# Nanobody mutants against the ribosomal processing cysteine protease Prp

The target is the ribosomal processing cysteine protease Prp from a Clostridiaceae bacterium.

Target sequence: MIEVRVSKWGGVCSLVVEGHAGAAPKGRDIVCAAASALVYALDGTLRAFGAVVEGGLSPGRAVIRCGDNDRVRTAFLVAAVGFAQLQASYPQFVRASFEGLSC

Starting nanobody, numbered sequentially along the chain: EVQLVESGGGLVQTGGSLRLSCTASGSISRFWFMGWYRQVPGTQYELVAGIFRSGGTYYEDSVKGRFTISRDNAKNTLYLQMNSLKPEDTGMYYCAGRDDRPNSESWGQGTQVTVSS

Folding the sequences together gives this model.
């Protein structure tokens, strides 16, 4: 199970992704690959903005936090929509929750 | 659970300085983010300045270069140094913190800052 929390609170956007899908053997797990792509796209986009990105990426846990503004909020919303769609397609492997963002 | 109490507000002339303090009843190292928020009557709360557990800082554009956020984990205190104050900086200032628990947050009661022309 991949657990995802995406939030906008108090002028800060936050994404936390934890766990593993277990949808297929390591290297062929398309659910884990999709989740990783969303995490990397968010991280890369925020860095391309020149934003200060807090948190870290490690096996089984990703934390990305950034001060909110129009660009940052949009990037986090894209990620939130992506995880909502992933949950809709693979509800057995992905659980996503959202605070302060509409999906 | 952790209580936050602000102090250091008051009346000051344009161009003056104030230092706000926010003292916690427990360890502030539990917060991955702490911030100072400003409310002008009839408006929503705005993040003025924030600090992450790592020490990374955030400032609203209107205060960059004038305000400095800092914290002292040993004293469980968050600070906001406010320089070159303007009448637009007038408002109620709140200290707040967010820890790793879902939907968990702590807020102070606020301290008034009034900048006269």
């Amino acid at each position: 199970m991949i657990e995802v929390r995406v939030s906008k609170w108090g002028g800060v956007c936050s994404l936390v992704v934890e766990g593993h899908a277990g949808a297929a053997p390591k290297g062929r797990d398309i659910v884990c690959a999709a989740a990783s792509a969303l995490v990397y796209a968010l991280d890369g986009t925020l860095r391309a903005f020149g934003a200060v990105v807090e948190g870290g990426l490690s096996p089984g846990r990703a934390v990305i936090r950034c001060g909110d503004n129009d660009r940052v909020r949009t990037a986090f919303l894209v990620a939130a929509v992506g995880f909502a769609q992933l949950q809709a397609s693979y509800p057995q492997f992905v659980r996503a929750s959202f605070e302060g963002l509409s999906c | 659970e952790v209580q936050l109490v602000e102090s250091g507000g008051g009346l000051v002339q344009t161009g003056g300085s104030l230092r706000l303090s926010c003292t916690a009843s427990g360890s502030i190292s539990r917060f991955w983010f702490m911030g100072w928020y400003r409310q002008v009557p009839g408006t929503q709360y705005e993040l003025v300045a924030g600090i992450f557990r790592s020490g990374g800082t955030y400032y609203e554009d209107s205060v960059k270069g004038r305000f400095t956020i800092s914290r002292d984990n040993a004293k469980n205190t968050l600070y906001l140094q406010m320089n070159s104050l303007k009448p637009e900086d007038t408002g109620m200032y709140y200290c707040a913190g967010r820890d790793d628990r879902p939907n968990s947050e702590s807020w102070g009661q606020g301290t008034q800052v009034t900048v006269s022309s």

All structures and binding changes described here are computational predictions, not laboratory measurements.

## CDR2 and CDR3

The first mutant combines Phe52Trp in CDR2 with Arg98Lys in CDR3 and is predicted to boost binding. Phe52 lies against target Val12 and Glu54, and the larger tryptophan ring extends that contact to Arg65 and Cys66. Lys98, like the arginine it replaces, rests on target Trp9 and forms a salt bridge with Glu99.

Elsewhere, binder Ala96 meets target Trp9, while binder Tyr58 leaves target Gly67. Binder Arg53 and Glu105 also come near like charges, target Arg65 and Glu99 respectively. The wider ring is a plausible source of the gain, though this mutant cannot separate the swaps. Both are kept, and it becomes the reference for comparison.

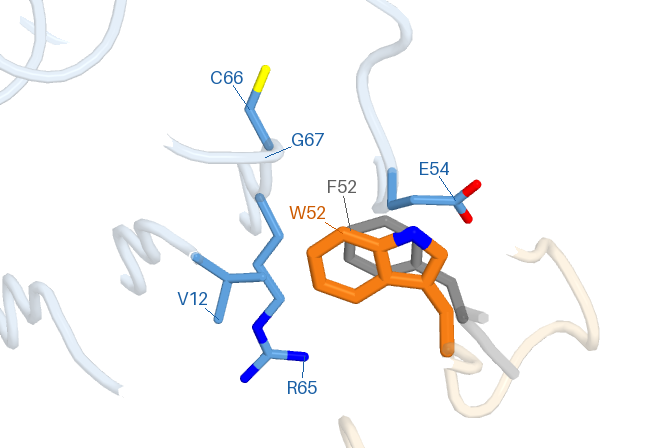
Phe52Trp beside target Val12, Glu54, Arg65, Cys66 and Gly67, with the old side chain in gray, the new one in orange and target residues in blue. Dashes in these pictures mark polar contacts in a single prediction; a bond that most other predictions lack is treated as absent in the text.

Arg101Tyr in CDR3 leaves predicted binding essentially unchanged. The arginine only grazes target Arg5, and the tyrosine finds no lasting partner, so this position seems to contribute little. The reference stands.

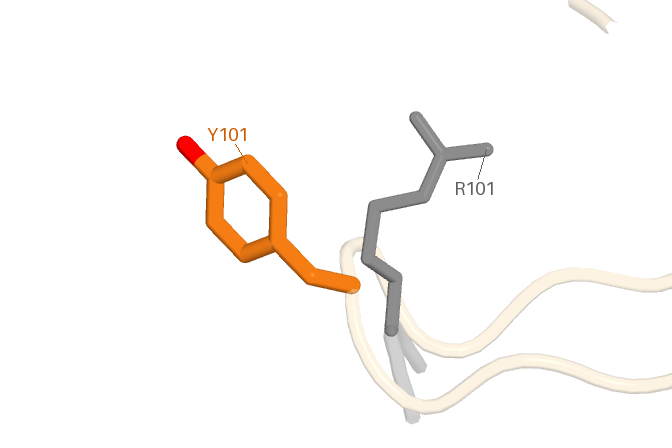
Arg101Tyr, with no target residue near enough to be drawn.

Lys98Glu is predicted to diminish binding sharply and is discarded. The mutant cannot be placed reliably on the target, so its contacts are unknown. Reversing the charge would turn the salt bridge with target Glu99 into a repulsion, which probably accounts for the loss.

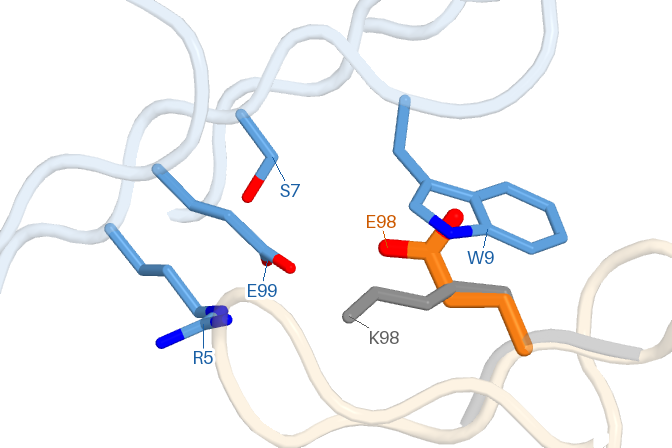
Lys98Glu laid onto the reference pose, with target Arg5, Ser7, Trp9 and Glu99.

Together, Ala96Ser and Gly97Lys at the base of CDR3 bring a large drop in predicted binding, and neither is kept. In the reference, Ala96 sits against target Trp9 and Gly97 brushes it, whereas the mutant has no dependable bound structure. Serine may suit the aromatic ring less well than alanine, or lysine may crowd the base of the loop, but their effects cannot be told apart.

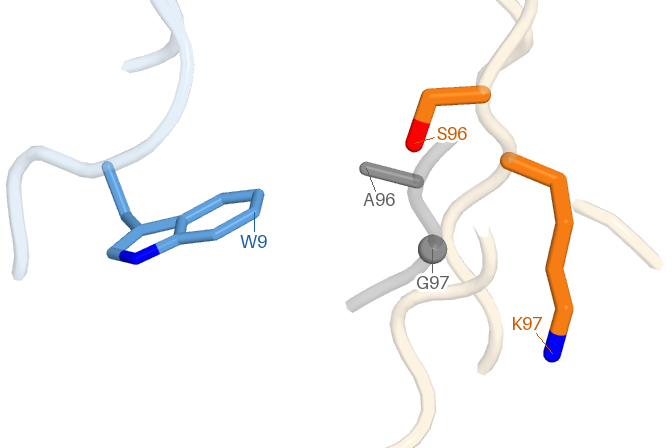
Ala96Ser and Gly97Lys near target Trp9.

## CDR1 and CDR2 around target Val12 and Arg65

With Arg53Thr in CDR2, predicted binding holds level. Arg53 lies near the like charge of target Arg65, and threonine removes that pairing without making a stable contact of its own. Any repulsion between the arginines is apparently mild, and Arg53 stays.

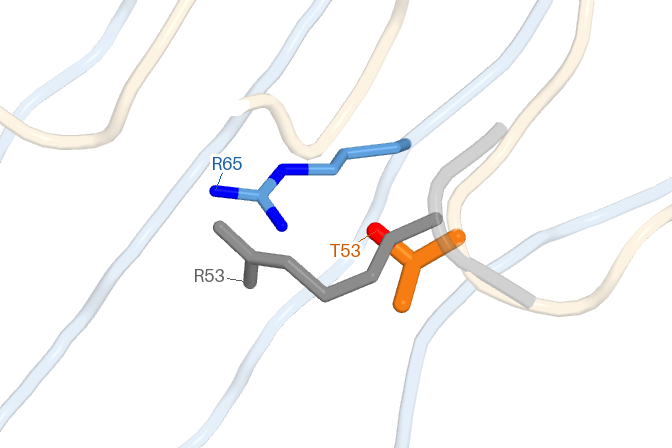
Arg53Thr near target Arg65.

Trp52Lys is predicted to diminish binding greatly, so the tryptophan remains. Its ring spans target Val12, Glu54, Arg65 and Cys66, and without it the binding mode is uncertain. Although lysine could in principle pair with Glu54, a thin, flexible chain is probably a poor substitute for a broad, flat surface.

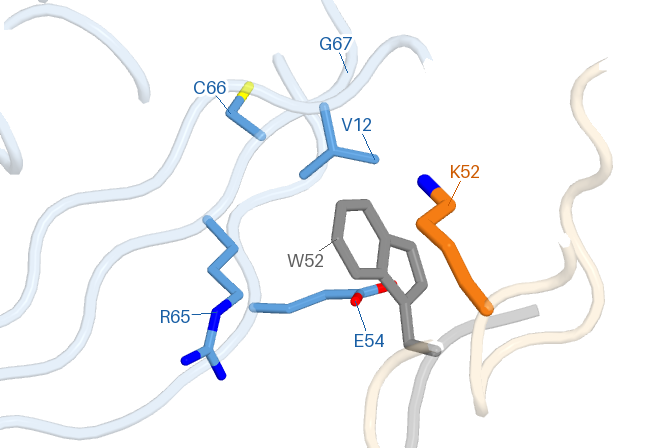
Trp52Lys with target Val12, Glu54, Arg65, Cys66 and Gly67.

In CDR1, Phe33Ile is predicted to diminish binding and is not adopted. Phenylalanine contacts target Val12, and isoleucine contacts both Val12 and Trp9. Binder Tyr58 also regains target Gly67, and binder Asn103 makes a backbone hydrogen bond to target Glu99. These added contacts do not explain the decline. The aromatic ring may fit better than a branched chain, or may help support the neighboring loops.

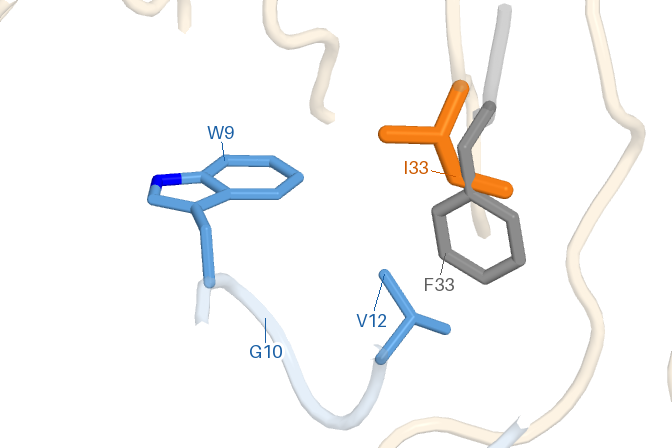
Phe33Ile with target Trp9, Gly10 and Val12.

A steep fall in predicted binding follows Trp32Thr, also in CDR1. Trp32 covers Val12, Ser14 and Arg65 on the target's strands, while the mutant settles into no convincing complex. Threonine is likely too small to cover this surface, and the reference is retained.

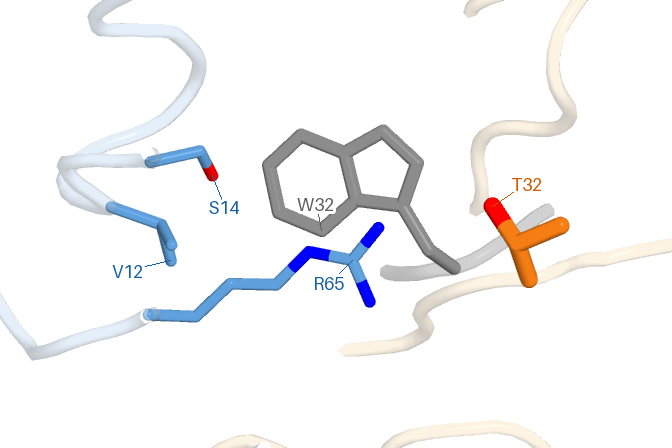
Trp32Thr with target Val12, Ser14 and Arg65.

The pair Trp32Ala and Arg53Gln is predicted to diminish binding severely and is set aside. It removes both the ring over target Val12, Ser14 and Arg65 and the positive charge beside Arg65, and the mutant's placement is unreliable. The swaps are not isolated, but the earlier threonine mutants at these positions make the missing tryptophan the likelier cause.

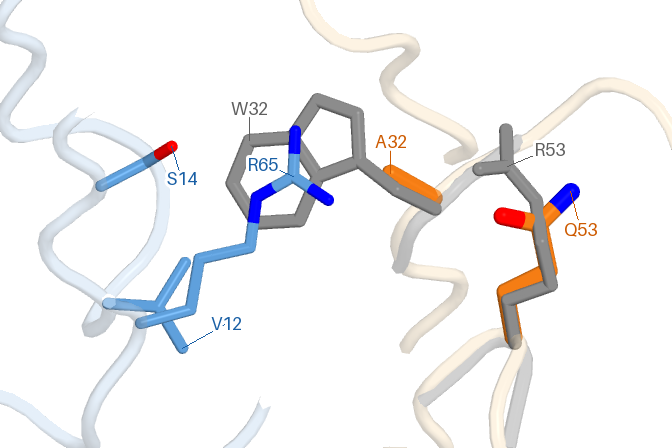
Trp32Ala and Arg53Gln laid onto the reference pose, with target Val12, Ser14 and Arg65.

## CDR2 near target Glu54

Gly56Lys makes no appreciable difference to predicted binding. The glycine makes only glancing contact with target Glu54, and the lysine forms no persistent interaction despite its complementary charge. It may simply point into solvent, and it is not carried forward.

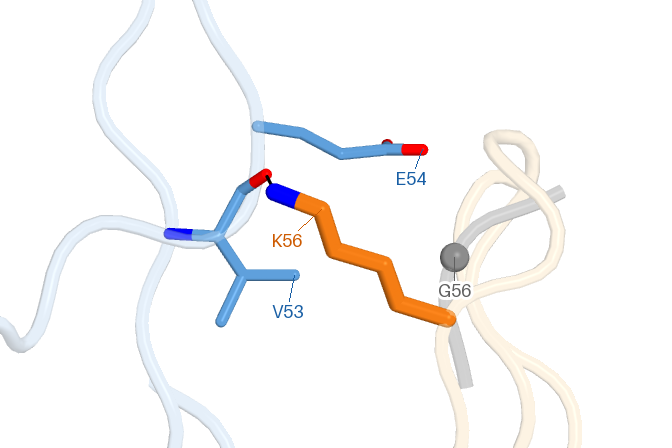
Gly56Lys near target Val53 and Glu54.

Trp52Ala is predicted to diminish binding drastically, leaving the reference in place. A methyl group cannot span target Val12, Glu54, Arg65 and Cys66, and no trustworthy complex emerges. Since alanine adds no charge, the result suggests that losing the ring is also enough to explain the Trp52Lys outcome.

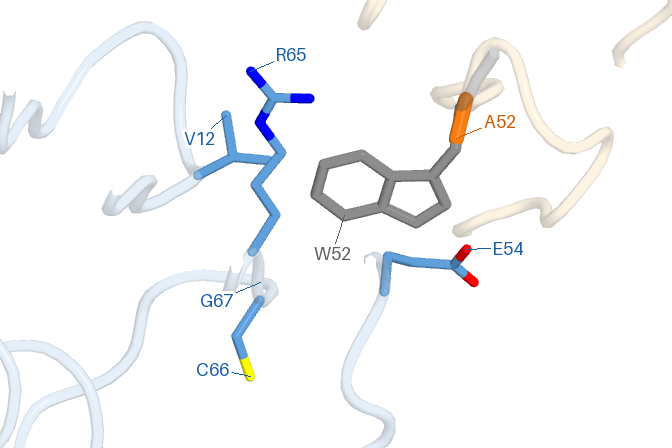
Trp52Ala laid onto the reference pose, with target Val12, Glu54, Arg65, Cys66 and Gly67.

Predicted binding declines with Gly56Tyr, so the glycine stays. Where glycine skims target Glu54, tyrosine reaches target Val52, a new contact that does not account for the loss. Because lysine is tolerated here, the difficulty may lie in accommodating a rigid ring rather than in giving up glycine.

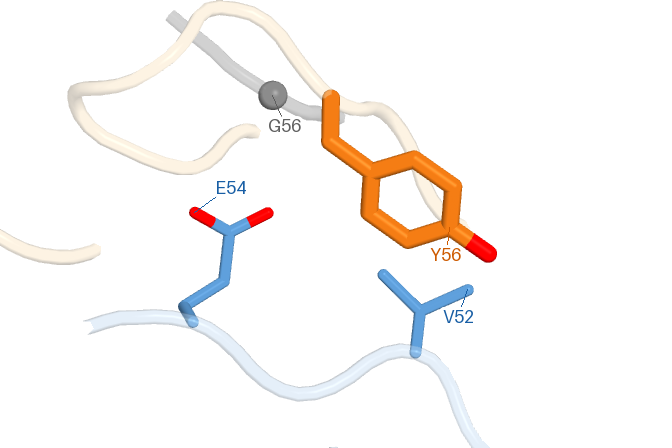
Gly56Tyr near target Val52 and Glu54.

## CDR3 and the interface periphery

Gly97Pro is predicted to diminish binding heavily and is dropped. Gly97 has only slight contact with target Trp9, yet the proline mutant has no well-defined position on the target. Proline restricts the backbone and lacks an amide hydrogen, so it may displace binder Ala96 and Lys98, which both lie against Trp9. Together with the earlier mutant containing Lys97, this suggests that the base of the loop tolerates little change.

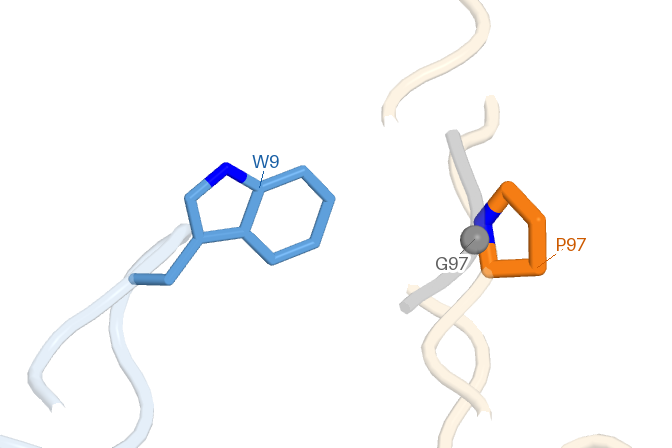
Gly97Pro near target Trp9.

Asp100Glu is predicted to boost binding. Aspartate forms a salt bridge with target Arg65, while glutamate bridges to both Arg65 and Arg5. The extra methylene presumably gives the same negative charge enough reach to engage both arginines. Binder Asn103 also comes to rest against target Glu99. This mutant becomes the reference.

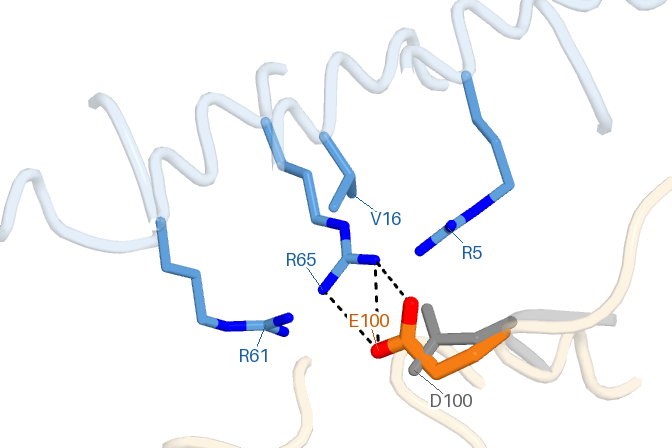
Asp100Glu with target Arg5, Val16, Arg61 and Arg65.

Predicted binding rises with Tyr58Leu in CDR2. The tyrosine has no consistent target contact in the reference, and the leucine only just reaches target Val12. So light a contact explains little, although a smaller nonpolar side chain may sit more easily at this edge. The swap joins the reference.

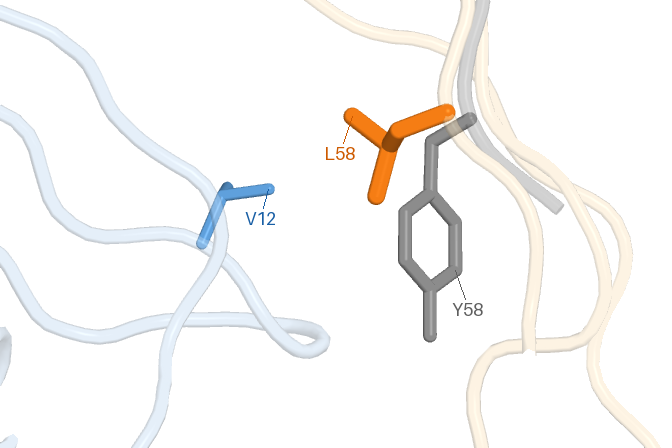
Tyr58Leu near target Val12.

Combining Trp32Asn in CDR1 with Asn103Phe in CDR3 is predicted to diminish binding greatly, and both swaps are left behind. In the reference, Trp32 lies over target Val12, Ser14 and Arg65, and Asn103 makes a backbone hydrogen bond to target Glu99. The mutant's contacts cannot be assigned with confidence. The loss resembles those of the other Trp32 replacements, so it says little about Phe103 itself.

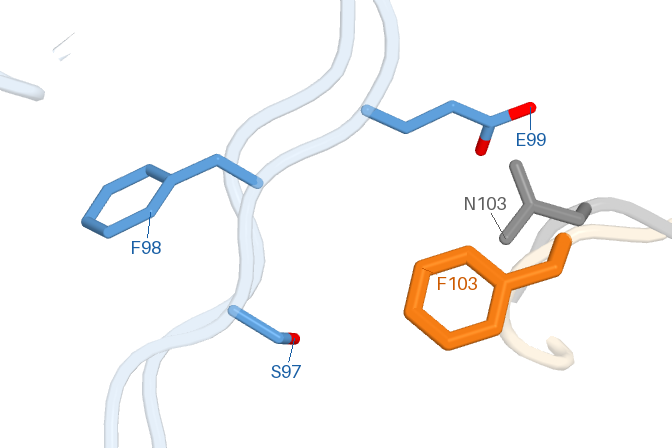
Asn103Phe laid onto the reference pose, with target Ser97, Phe98 and Glu99.

Gly56Lys paired with Asn103Ile produces a large loss of predicted binding and is not retained. This time Lys56 forms a salt bridge with target Glu54. Ile103 lies against target Arg5, replacing the backbone hydrogen bond from Asn103 to Glu99. Binder Glu100 gains a salt bridge with target Arg61, and binder Arg53 moves away from target Arg65. However, binder Trp32 loses target Ser14, and binder Ala96 loses target Trp9.

The new salt bridges thus appear to come with a shifted, poorer fit. Gly56Lys alone was neutral in an earlier reference, which points toward Ile103 or the combination without settling the cause.

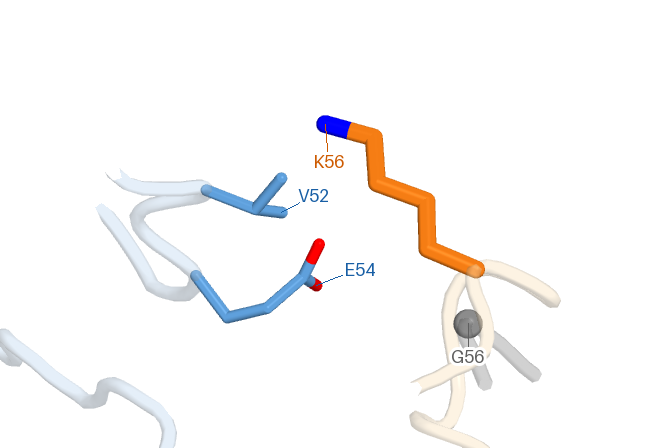
Gly56Lys near target Val52 and Glu54.

## Binder position 98 at target Trp9 and Glu99

Lys98Glu, now made in the reference carrying Glu100 and Leu58, is again predicted to diminish binding sharply. The lysine lies on target Trp9 and pairs with Glu99, while the glutamate mutant has no reliable placement. The intervening gains evidently cannot offset a charge reversal here, and lysine is kept.

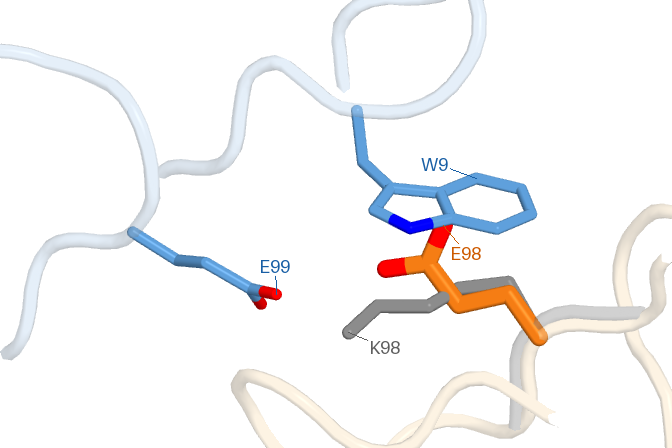
Lys98Glu laid onto the reference pose, with target Trp9 and Glu99.

Lys98Arg, which restores the starting residue, leaves predicted binding about where it is. Arginine keeps both the contact with target Trp9 and the salt bridge with Glu99, so either long, positive side chain seems to serve. This suggests that the first mutant's gain came mainly from Phe52Trp. The reference keeps Lys98.

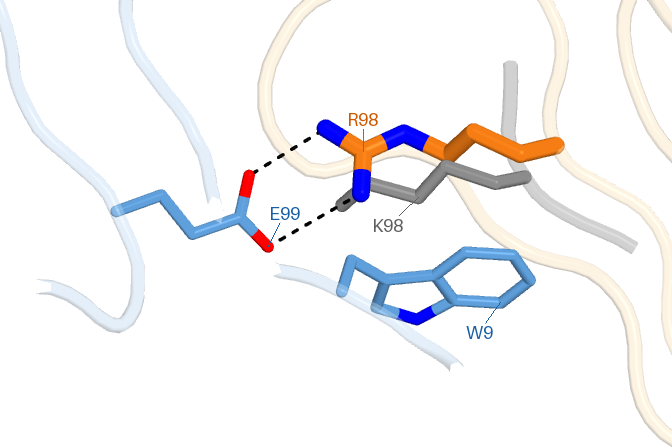
Lys98Arg with target Trp9 and Glu99.

## The complete interface

The best design carries Phe52Trp, Tyr58Leu, Arg98Lys and Asp100Glu. It is predicted to bind far better than the starting nanobody, and its interface is modelled with confidence.

Final sequence: EVQLVESGGGLVQTGGSLRLSCTASGSISRFWFMGWYRQVPGTQYELVAGIWRSGGTLYEDSVKGRFTISRDNAKNTLYLQMNSLKPEDTGMYYCAGKDERPNSESWGQGTQVTVSS

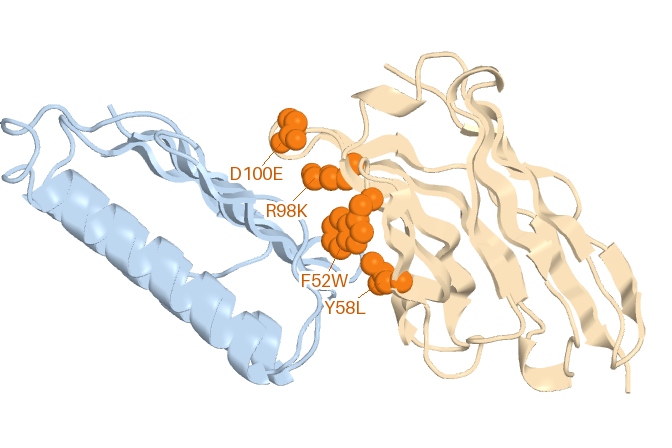
The final complex, with the target in pale blue, the binder in pale orange and the side chains that differ from the start as orange spheres.

The predictions favor large aromatic side chains over the target surface around Val12 and Arg65, supplied by tryptophans at binder positions 32 and 52, with phenylalanine at 33. They also favor two charge matches in CDR3: lysine or arginine at 98 for target Trp9 and Glu99, and glutamate at 100 for target Arg5 and Arg65. At the edge, leucine is preferred to tyrosine at 58.

Binder Ala96, Glu105 and Trp107 add packing around target Trp9. In the framework, Tyr37 hydrogen-bonds to the backbone of target Gly10 and Leu47 meets Gly11. Binder Ser54 hydrogen-bonds to target Glu54, and binder Asn103 makes a backbone hydrogen bond to target Glu99. None of these positions is varied alone, so their preferences remain open. Binder positions 53 and 101 tolerate the single swaps tried, without predicted benefit.

The predictions argue against replacing either tryptophan with a small or polar residue, placing a negative charge at 98, putting tyrosine at 56, or disturbing the small residues at 96 and 97. Extra contacts do not by themselves bring a predicted gain, and the favored designs are those that preserve the aromatic packing and both charge matches.